The target was adenosine 5'-phosphosulfate reductase from Gemmatimonadota.

Target sequence: MTMHDADTLRHLHPAAILAWAVETFRGRVAMTISFGGPGVVLAHLLSRIDQTVPVIFLDTGLLFEETYAFRQRFAERYGLHVVDVRPAEDPGPLYETDPDRCCTIRKVDPMARALGDYDAWVSAIRRDQGESRRDVEVVEQHEVDGRPLLKVHPLAHWDRATVWRYIVEHEIPYHPLLDRGYTSLGCWPCTRRTHAGEGERAGRWSGRAKTECGLHTFTARASAPATTSLTEARP

Starting minibinder: DKEIEKKIKKIEKVIKEMEKLKKKGVKILTADDMMALAMAIMAAKRLIRRTSGKYRKIAKKDLKKLKKFLKIFKYR

Modelled complex:
């Protein structure tokens, strides 16, 4: 695999970044979509590029019923190849006493197992989604279990207003509970409605120090690269 | 009908808020306001498809107003 020029990619439209990832890692790339937020714009972009790319849906067993229904409708509407990834075992109600371990068992461990089939992982993460995501780059070199993994975040530099403008302009369906005061939908025990002026993810693990499930932090990120080339082999 | 009127009331609250922002000279919506505008547009389109008569006419009128706000306000 050639080095990638991250500076070149970060100035491209998300569709171009996504098309690059799909072509470069054909057969070895997957996208994650929760269907619980406006990140479905990335799944919409994928459907216009390559419907055969696996869209990983992490089914924790604790999602809202509306999430399961919406995932099905969205996938059918856009012809997407959705792959359900589930926990190996049901840990019971750990979300009450140890939400970090709950997320490890229900999300992180299943995703780590799924990544064995892929060299690139595409997600809908944006830098504006909170402090924990502030330093996300369009392309990040990672490792999982000693194996290289490229993380791609085509929406990294979009703000929430841009995402919602795209949704309305393309008439993209979104999670129905977003019409009912939610701004981010995860597992029902760890999700509440938000108030005006709160951050997009303020309803997640409310009243606790936890701000991330661990899904986007469990892979080892390489040091800030002195050179990361994203140029394909030229001449 | 009671659900339809509730949905129309929500849409018209968004229109009223957008009119206030226009009068204040706002050019760029906050993320919350852009989300609200987008959701009101989508809700109005759903009402137009699902209703007839009086309610459809109201929804069409509201949609026209909402689309004008989408052109007036910028998101950058």
């Amino acid at each position: 695999m050639t080095m990638h020029d991250a500076d070149t990619l970060r100035h491209l439209h998300p569709a171009a970044i996504l098309a690059w990832a799909v072509e470069t890692f054909r057969g070895r790339v997957a996208m994650t979509i929760s269907f619980g937020g406006p990140g479905v714009v990335l799944a919409h972009l994928l459907s216009r590029i390559d419907q055969t790319v696996p869209v990983i849906f992490l089914d924790t067993g604790l999602l809202f019923e509306e999430t399961y229904a919406f995932r099905q409708r969205f996938a059918e509407r856009y012809g997407l190849h959705v792959v359900d990834v589930r926990p190996a075992e049901d840990p019971g109600p750990l979300y009450e006493t140890d939400p970090d371990r709950c997320c490890t068992i229900r999300k992180v461990d299943p995703m780590a197992r799924a990544l064995g089939d892929y060299d690139a992982w595409v997600s809908a993460i944006r830098r504006d989604q909170g402090e924990s995501r502030r330093d996300v780059e369009v392309v990040e070199q990672h490792e999982v279990d000693g194996r290289p993994l490229l993380k791609v975040h085509p929406l990294a530099h979009w703000d929430r207003a841009t995402v919602w403008r795209y949704i309305v302009e393309h008439e993209i369906p979104y999670h129905p509970l977003l019409d009912r005061g939610y701004t981010s939908l995860g597992c029902w025990p760890c999700t509440r409605r938000t108030h005006a002026g709160e951050g997009e993810r303020a309803g997640r693990w409310s009243g606790r120090a936890k701000t991330e499930c661990g899904l986007h932090t469990f892979t080892a990120r390489a040091s800030a690269p002195a050179t990361t080339s994203l140029t394909e082999a030229r001449p | 009908d009671k659900e339809i009127e509730k949905k129309i009331k929500k849409i018209e609250k968004v229109i009223k808020e957008m009119e206030k922002l226009k009068k204040k000279g706002v050019k760029i919506l906050t993320a919350d306001d852009m989300m609200a505008l987008a959701m009101a547009i989508m809700a109005a389109k759903r009402l137009i498809r699902r209703t007839s008569g009086k309610y459809r006419k109201i929804a069409k009128k509201d949609l026209k107003k909402l689309k004008k706000f989408l052109k007036i306000f910028k998101y950058r």

All structures and outcomes here were computed rather than measured, with the effect of each substitution inferred from a prediction of the interface.

## Round 1: Met35Leu and Lys45Pro

We begin with Met35Leu and Lys45Pro, both in the binder's second helix, which together ranked worse than the starting design. Met35 had rested against the target's Trp164 and Thr183. Leucine kept Trp164 but otherwise met Arg160 and Ala161, while Pro45 gave up the lysine's salt bridge to the target's Glu171.

The binder settled differently, and although its Lys67 picked up Glu171, its Asp32 lost the salt bridge to the target's Arg160. Proline may have disturbed the helix, but the two effects could not be separated. The starting design remained the current lead.

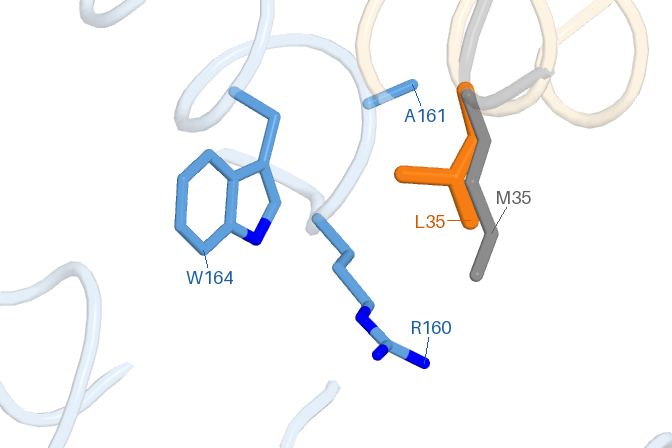
Met35Leu near the target's Arg160, Ala161 and Trp164, with the old binder laid onto the new pose, the old side chain in gray, the new one in orange and target residues in blue. Dashes in these pictures mark polar contacts in a single prediction; the description keeps to bonds found in a majority of the models.

## Round 2: Met35Gly and Ala38Leu

Met35Gly with Ala38Leu produced a large predicted loss. Both original residues had touched the target's Trp164, and Ala38 also met Val168. The variant could not be placed reliably, so there were no new contacts to read. Glycine removes a side chain and favors helices poorly, while leucine may have been too large for the alanine's space. Neither was kept.

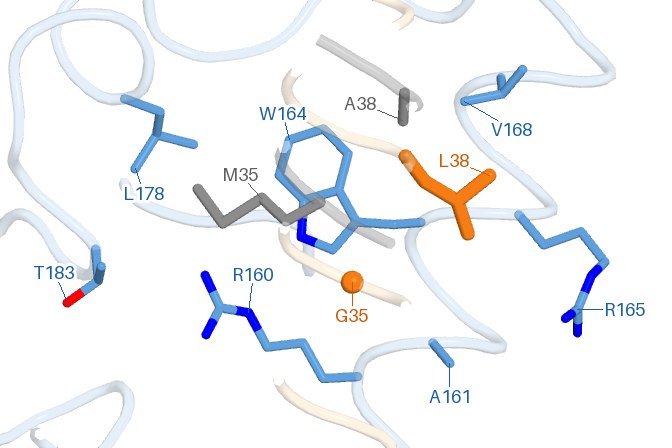
Met35Gly and Ala38Leu, with target residues including Arg160, Trp164, Val168 and Thr183.

## Round 3: Asp32His and Lys45Leu

The combination of Asp32His and Lys45Leu ranked far worse and was set aside. The binder's Asp32 had paired with the target's Arg160 and hydrogen-bonded to the backbone of Gly197, while Lys45 had paired with Glu171. These substitutions removed the binder's charge from both salt bridges, and no dependable arrangement of the complex emerged. This round alone could not say which mattered more.

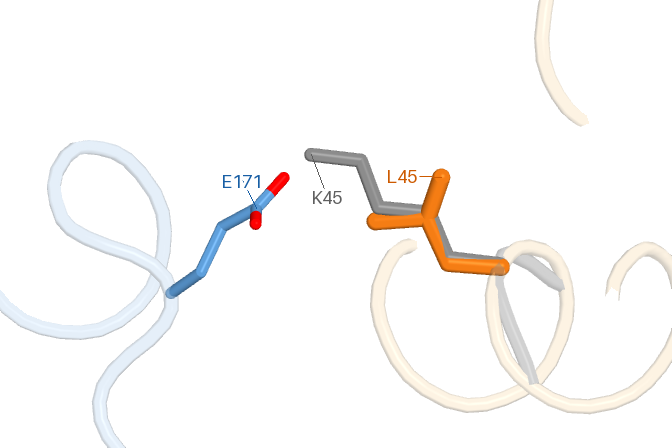
Lys45Leu beside the target's Glu171, with the variant laid onto the earlier design's pose.

## Round 4: Ala31Trp and Met34Leu

Ala31Trp and Met34Leu, taken together, were computed to be strongly unfavorable. In the second helix, Ala31 had sat against the target's Arg160, and Met34 against Ala161, Trp164 and Arg165. The variant's position on the target was uncertain. Fitting a tryptophan where a methyl group had been could plausibly force the surfaces apart, though that substitution was not tested alone. The current lead stood.

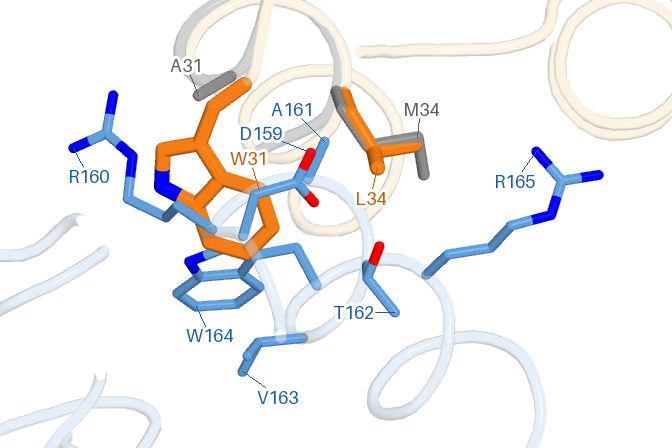
Ala31Trp and Met34Leu laid onto the earlier design's pose, near the target's Arg160, Ala161, Trp164 and Arg165.

## Round 5: Lys45Leu

On its own, Lys45Leu outperformed the starting design in silico and became the current lead. Leucine still leaned against the target's Glu171, although it could no longer form a salt bridge. Exposed charge pairs often contribute little, and leucine suits a helix well, which may explain the gain. In hindsight, this pointed to Asp32His as the likely liability in round 3.

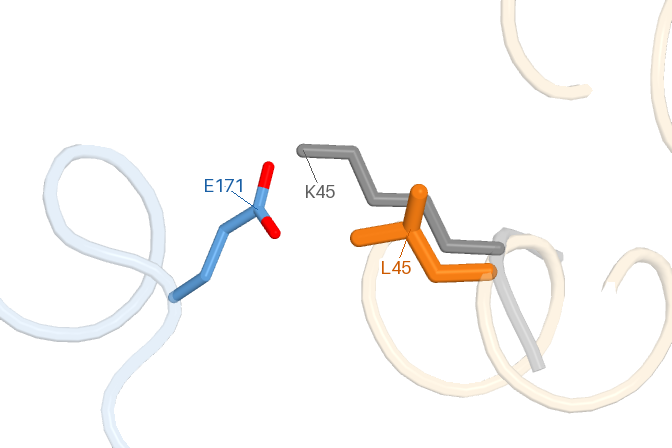
Lys45Leu next to the target's Glu171.

## Round 6: Lys57Arg

Lys57Arg, in the binder's third helix, left the ranking essentially unchanged. Neither side chain made a lasting contact with the target. Exchanging one positive residue for another away from the interface would be expected to do little, and Lys57 stayed.

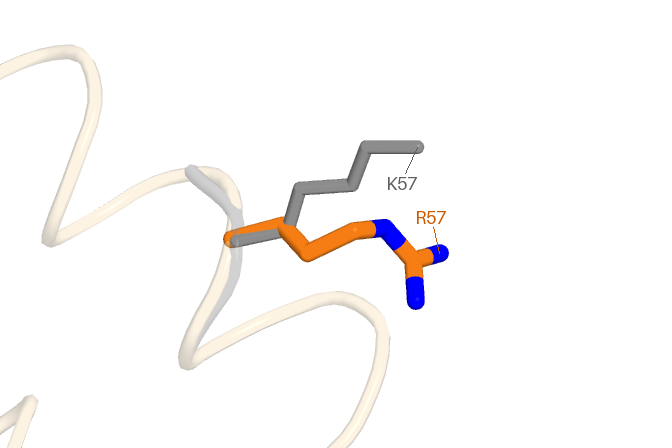
Lys57Arg, with no target residue close enough to be drawn.

## Round 7: Ala31Thr and Tyr75Ala

A large predicted loss followed Ala31Thr and Tyr75Ala. Tyr75, in the binder's terminal loop, had lain against the target's Arg165 and hydrogen-bonded to Glu169, whereas alanine only grazed Arg165.

Thr31 still met the target's Arg160, but the binder moved. Its Asp32 lost both Arg160 and Gly197, and its Met34 left Trp164. The branched threonine may have crowded its neighbors, or the trimmed loop may have lost its hold. Both substitutions were dropped.

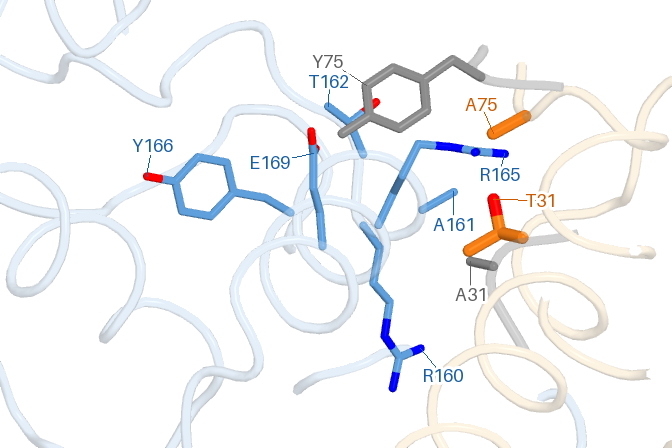
Ala31Thr and Tyr75Ala, with target residues including Arg160, Arg165 and Glu169.

## Round 8: Arg46Met and Leu70Gln

Arg46Met with Leu70Gln badly underperformed the current lead in silico. The binder's Arg46 had formed a salt bridge with the target's Asp179. Leu70, in the third helix, had touched Val168 and hydrogen-bonded through its backbone to Arg165. The prediction gave no trustworthy placement for the variant. Losing a charge pair, making a greasy contact polar, or both could have been responsible, and the pair was discarded.

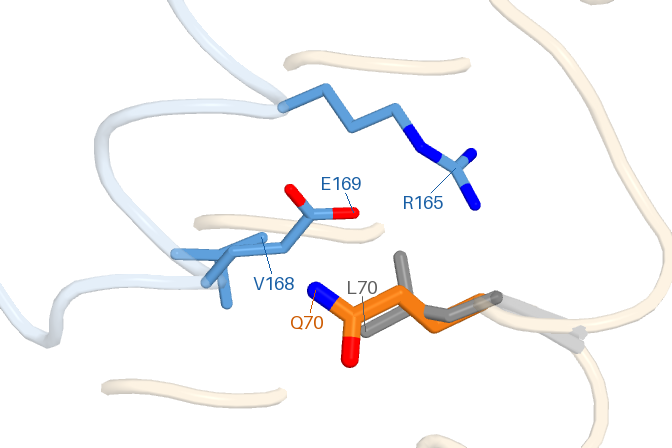
Leu70Gln laid onto the earlier design's pose, near the target's Arg165, Val168 and Glu169.

## Round 9: Met34Glu and Arg76His

Next came Met34Glu and Arg76His, which ranked far worse and were not retained. Glu34 made a new salt bridge to the target's Arg165 and kept Ala161, but lacked the methionine's contact with Trp164. At the binder's last position, histidine only brushed the target's Asp159, where arginine had formed a salt bridge.

The binder's Ala38 and Leu70 also came away from the target's Val168. One reading is that a new charge pair could not repay the loss of nonpolar contact and of an existing pair.

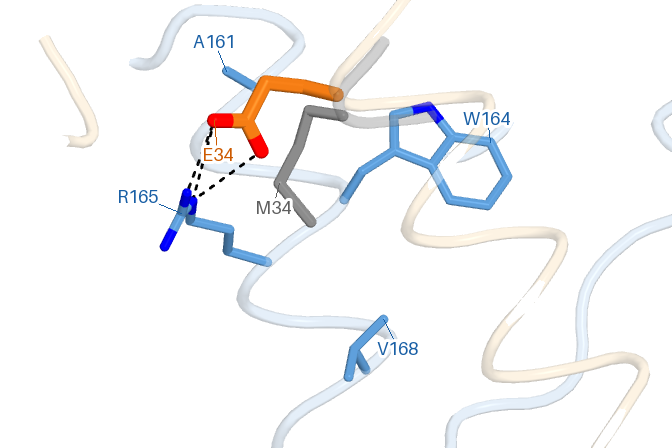
Met34Glu among the target's Ala161, Trp164, Arg165 and Val168.

## Round 10: Leu29Pro and Leu70Asp

Leu29Pro and Leu70Asp were computed to be highly unfavorable, so the current lead held. The binder's Leu29, in a loop, had only skimmed the target's Ala161, while Leu70 had met Arg165 and Val168. The resulting complex was too uncertain to interpret. Aspartate seemed a poor partner for valine, particularly with the target's Glu169 nearby, but proline could also have distorted the loop leading into the second helix.

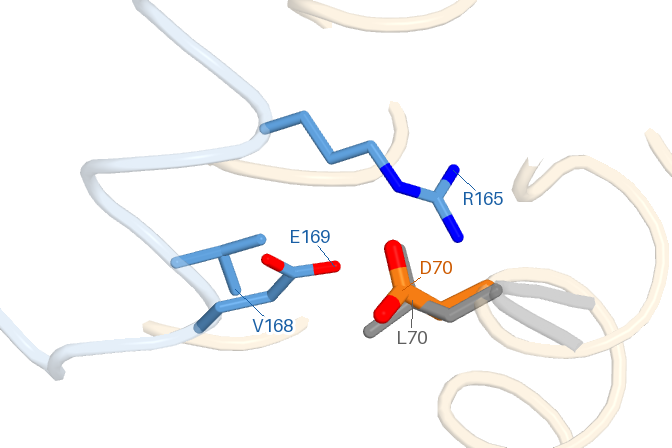
Leu70Asp laid onto the earlier design's pose, beside the target's Arg165, Val168 and Glu169.

## Round 11: Ile41Leu

The single substitution Ile41Leu ranked worse, and isoleucine was retained. Both isomers touched the target's Val168, so the local contact did not explain the result. Elsewhere along the second helix, however, Met34 lost the target's Trp164, Met35 lost Thr183 and Met39 lost Asp179. Moving one methyl branch may have altered how the whole helix was seated.

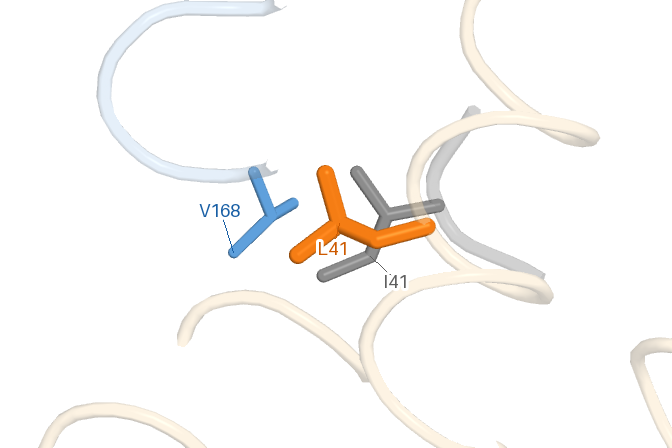
Ile41Leu against the target's Val168.

## Round 12: Met34Leu and Met35Gln

Met34Leu together with Met35Gln gave a predicted gain and became the current lead. Leu34 kept the target's Ala161 and Arg165 but not Trp164. Gln35 stayed against Trp164 and added hydrogen bonds to both it and Arg160. Glutamine has roughly the reach of methionine, with an amide tip that seemed to suit these polar groups.

The gain came even though the binder's Leu70 and Phe73 lost their backbone hydrogen bonds to the target's Arg165. Neither substitution could claim sole credit, but the tolerance of Leu34 here cast further suspicion on Trp31 in round 4.

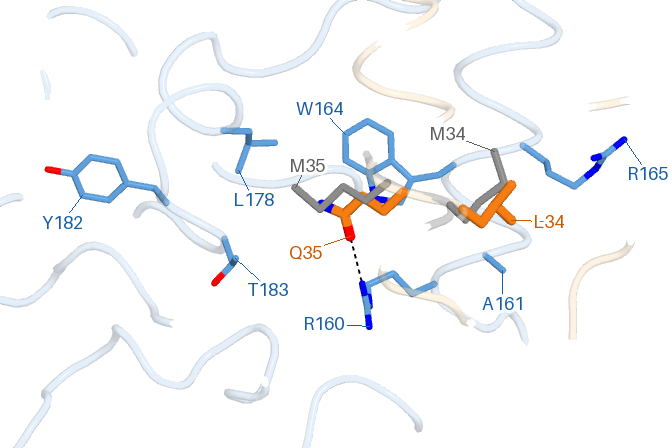
Met34Leu and Met35Gln, with target residues including Arg160, Ala161, Trp164 and Arg165.

## Round 13: Leu70Glu

Leu70Glu underperformed in silico and was not adopted. In the current lead, the binder's Leu70 made only glancing contact with the target's Arg165 and Val168. Glutamate kept a faint touch on Val168 and formed no salt bridge with Arg165. Such small contact changes explained little, though an unpaired negative charge beside a nonpolar residue may have carried a cost.

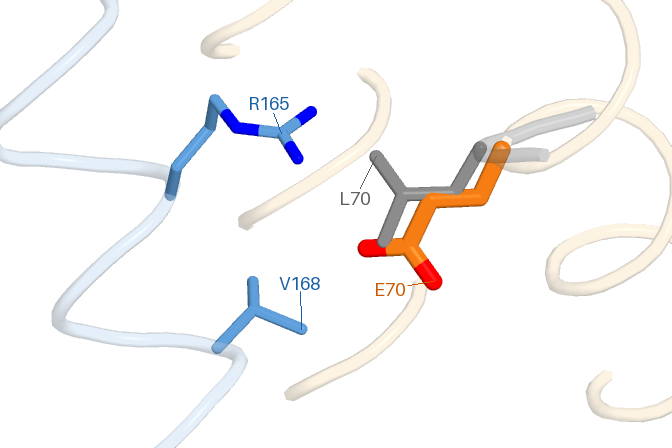
Leu70Glu near the target's Arg165 and Val168.

## Round 14: Met42Gln and Tyr75Pro

Met42Gln and Tyr75Pro ranked better, giving a new current lead. Met42 had lain across the target's Val168, Glu171, Ile172 and Tyr174. Glutamine instead hydrogen-bonded to the backbone of Glu171 and Ile172 and rested against Pro173. Exposed loop backbone offers partners that an amide can satisfy far better than methionine. Pro75 kept the target's Arg165, gave up Ala161 and may have stiffened the binder's tail.

The binder also repositioned. Its Leu34 reached the target's Trp164, and its Gln35 exchanged the hydrogen bond to Trp164 for one to the backbone of Leu178. Its Met39 left the side chains of Trp164 and Tyr174. The gain belonged to the pair and this rearrangement together.

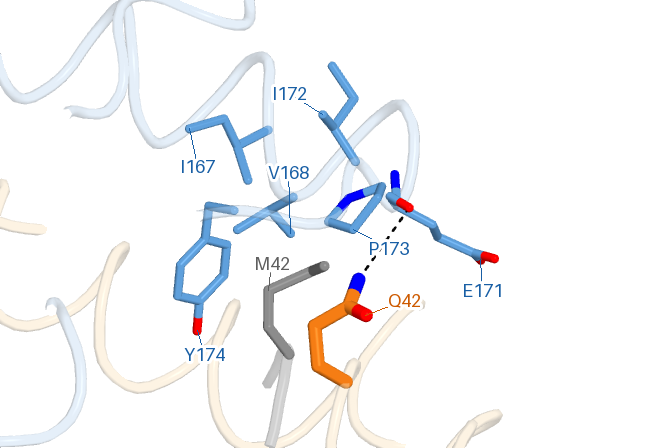
Met42Gln with target residues including Val168, Glu171, Ile172, Pro173 and Tyr174.

## Round 15: Gln35Glu and Leu70Met

For Gln35Glu with Leu70Met, the result was a large predicted loss. Met70 reproduced the leucine's contacts, which by now included the target's Arg165, Val168 and Glu169. Glu35 stayed against Trp164 and formed a salt bridge with Arg160, but lost the hydrogen bond to the Leu178 backbone.

Unlike glutamine, a charged glutamate cannot donate a hydrogen bond, which made it the likelier cause, though it was not isolated. The binder's Met39 and Gln42 also lost hydrogen bonds to the target's Tyr174 and Glu171, respectively. The current lead was kept.

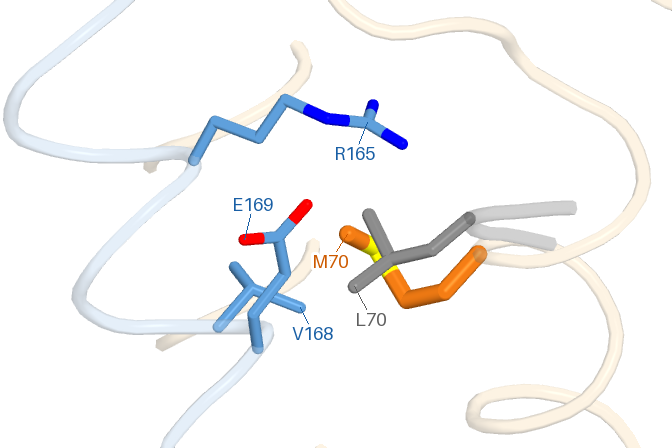
Leu70Met beside the target's Arg165, Val168 and Glu169.

## Round 16: Ala38Ile and Arg76Lys

Ala38Ile and Arg76Lys ranked far below the current lead and went no further. The binder's Ala38 had nestled against the target's Trp164 and Tyr174, and Arg76 had paired with Asp159. No convincing docked structure was obtained. Since lysine preserved the positive charge, crowding by isoleucine seemed the more plausible cause. That echoed round 2, although both enlargements of Ala38 came with a second substitution.

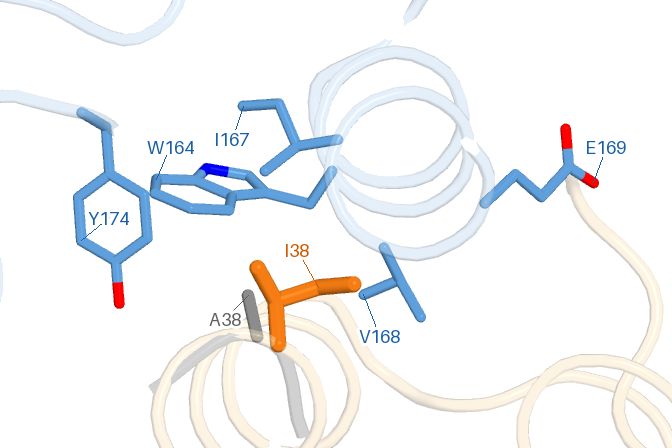
Ala38Ile laid onto the earlier design's pose, with target residues including Trp164, Val168 and Tyr174.

## Round 17: Gln35Ile and Met39Tyr

Gln35Ile with Met39Tyr was computed to be markedly unfavorable and was not carried forward. Ile35 still touched the target's Trp164 but could not hydrogen-bond to Arg160 or Leu178. Met39 had met Asp179 and bonded through its backbone to Tyr174. Tyrosine spread across Trp164, Tyr174, Leu178 and Asp179, and took over the hydrogen bond to the Leu178 backbone.

Meanwhile, the binder's Leu34 lost the target's Trp164, its Ala38 lost Tyr174, and its Gln42 lost the bond to Glu171. The larger ring may have made its contacts at its neighbors' expense.

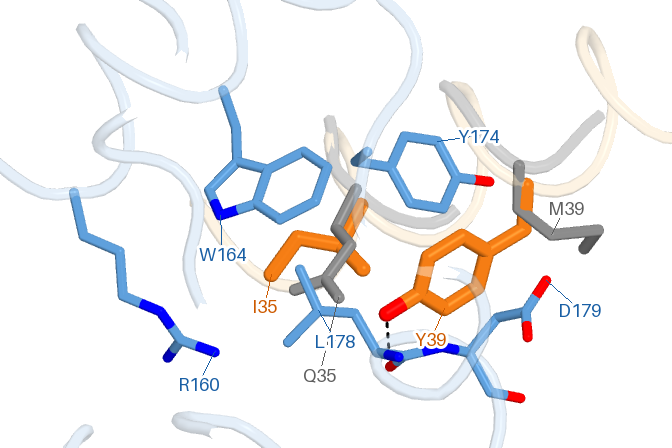
Gln35Ile and Met39Tyr among the target's Arg160, Trp164, Tyr174, Leu178 and Asp179.

## The final design

The best design overall came from round 14 and carried Met34Leu, Met35Gln, Met42Gln, Lys45Leu and Tyr75Pro. It ranked far better than the start, with a confidently predicted interface.

Final sequence: DKEIEKKIKKIEKVIKEMEKLKKKGVKILTADDLQALAMAIQAALRLIRRTSGKYRKIAKKDLKKLKKFLKIFKPR

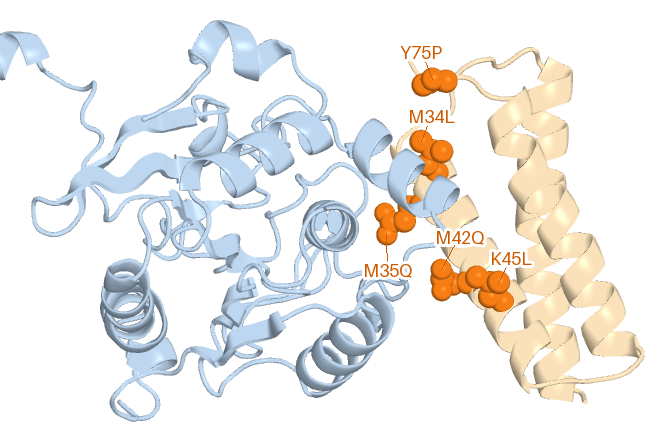
The whole final complex, with the target in pale blue, the binder in pale orange and side chains that differ from the start as orange spheres.

What did this target want? The predictions favored a helix seated closely over its Trp164 and Val168, with small alanines at binder positions 31 and 38, nonpolar Leu34 and Leu37, and Ile41 and Leu45 beside the target's Glu171. They favored glutamines at 35 and 42, able to hydrogen-bond to the target's loop backbone, with Met39 between them. Around that helix, the binder's Leu70, Phe73 and Pro75 engaged the target's Arg165, while Asp32, Lys67 and Arg76 paired with the target's Arg160, Glu171 and Asp159, respectively.

The predictions disfavored variants with added bulk at 31, 38 or 39, acidic residues at 34, 35 or 70, glycine or proline within the second helix, or replacements for Asp32 or Arg76. Most of that evidence came from paired substitutions, so the individual preferences remained tentative. Across these rounds, close fit and well-placed neutral hydrogen bonds appeared to count for more than additional salt bridges.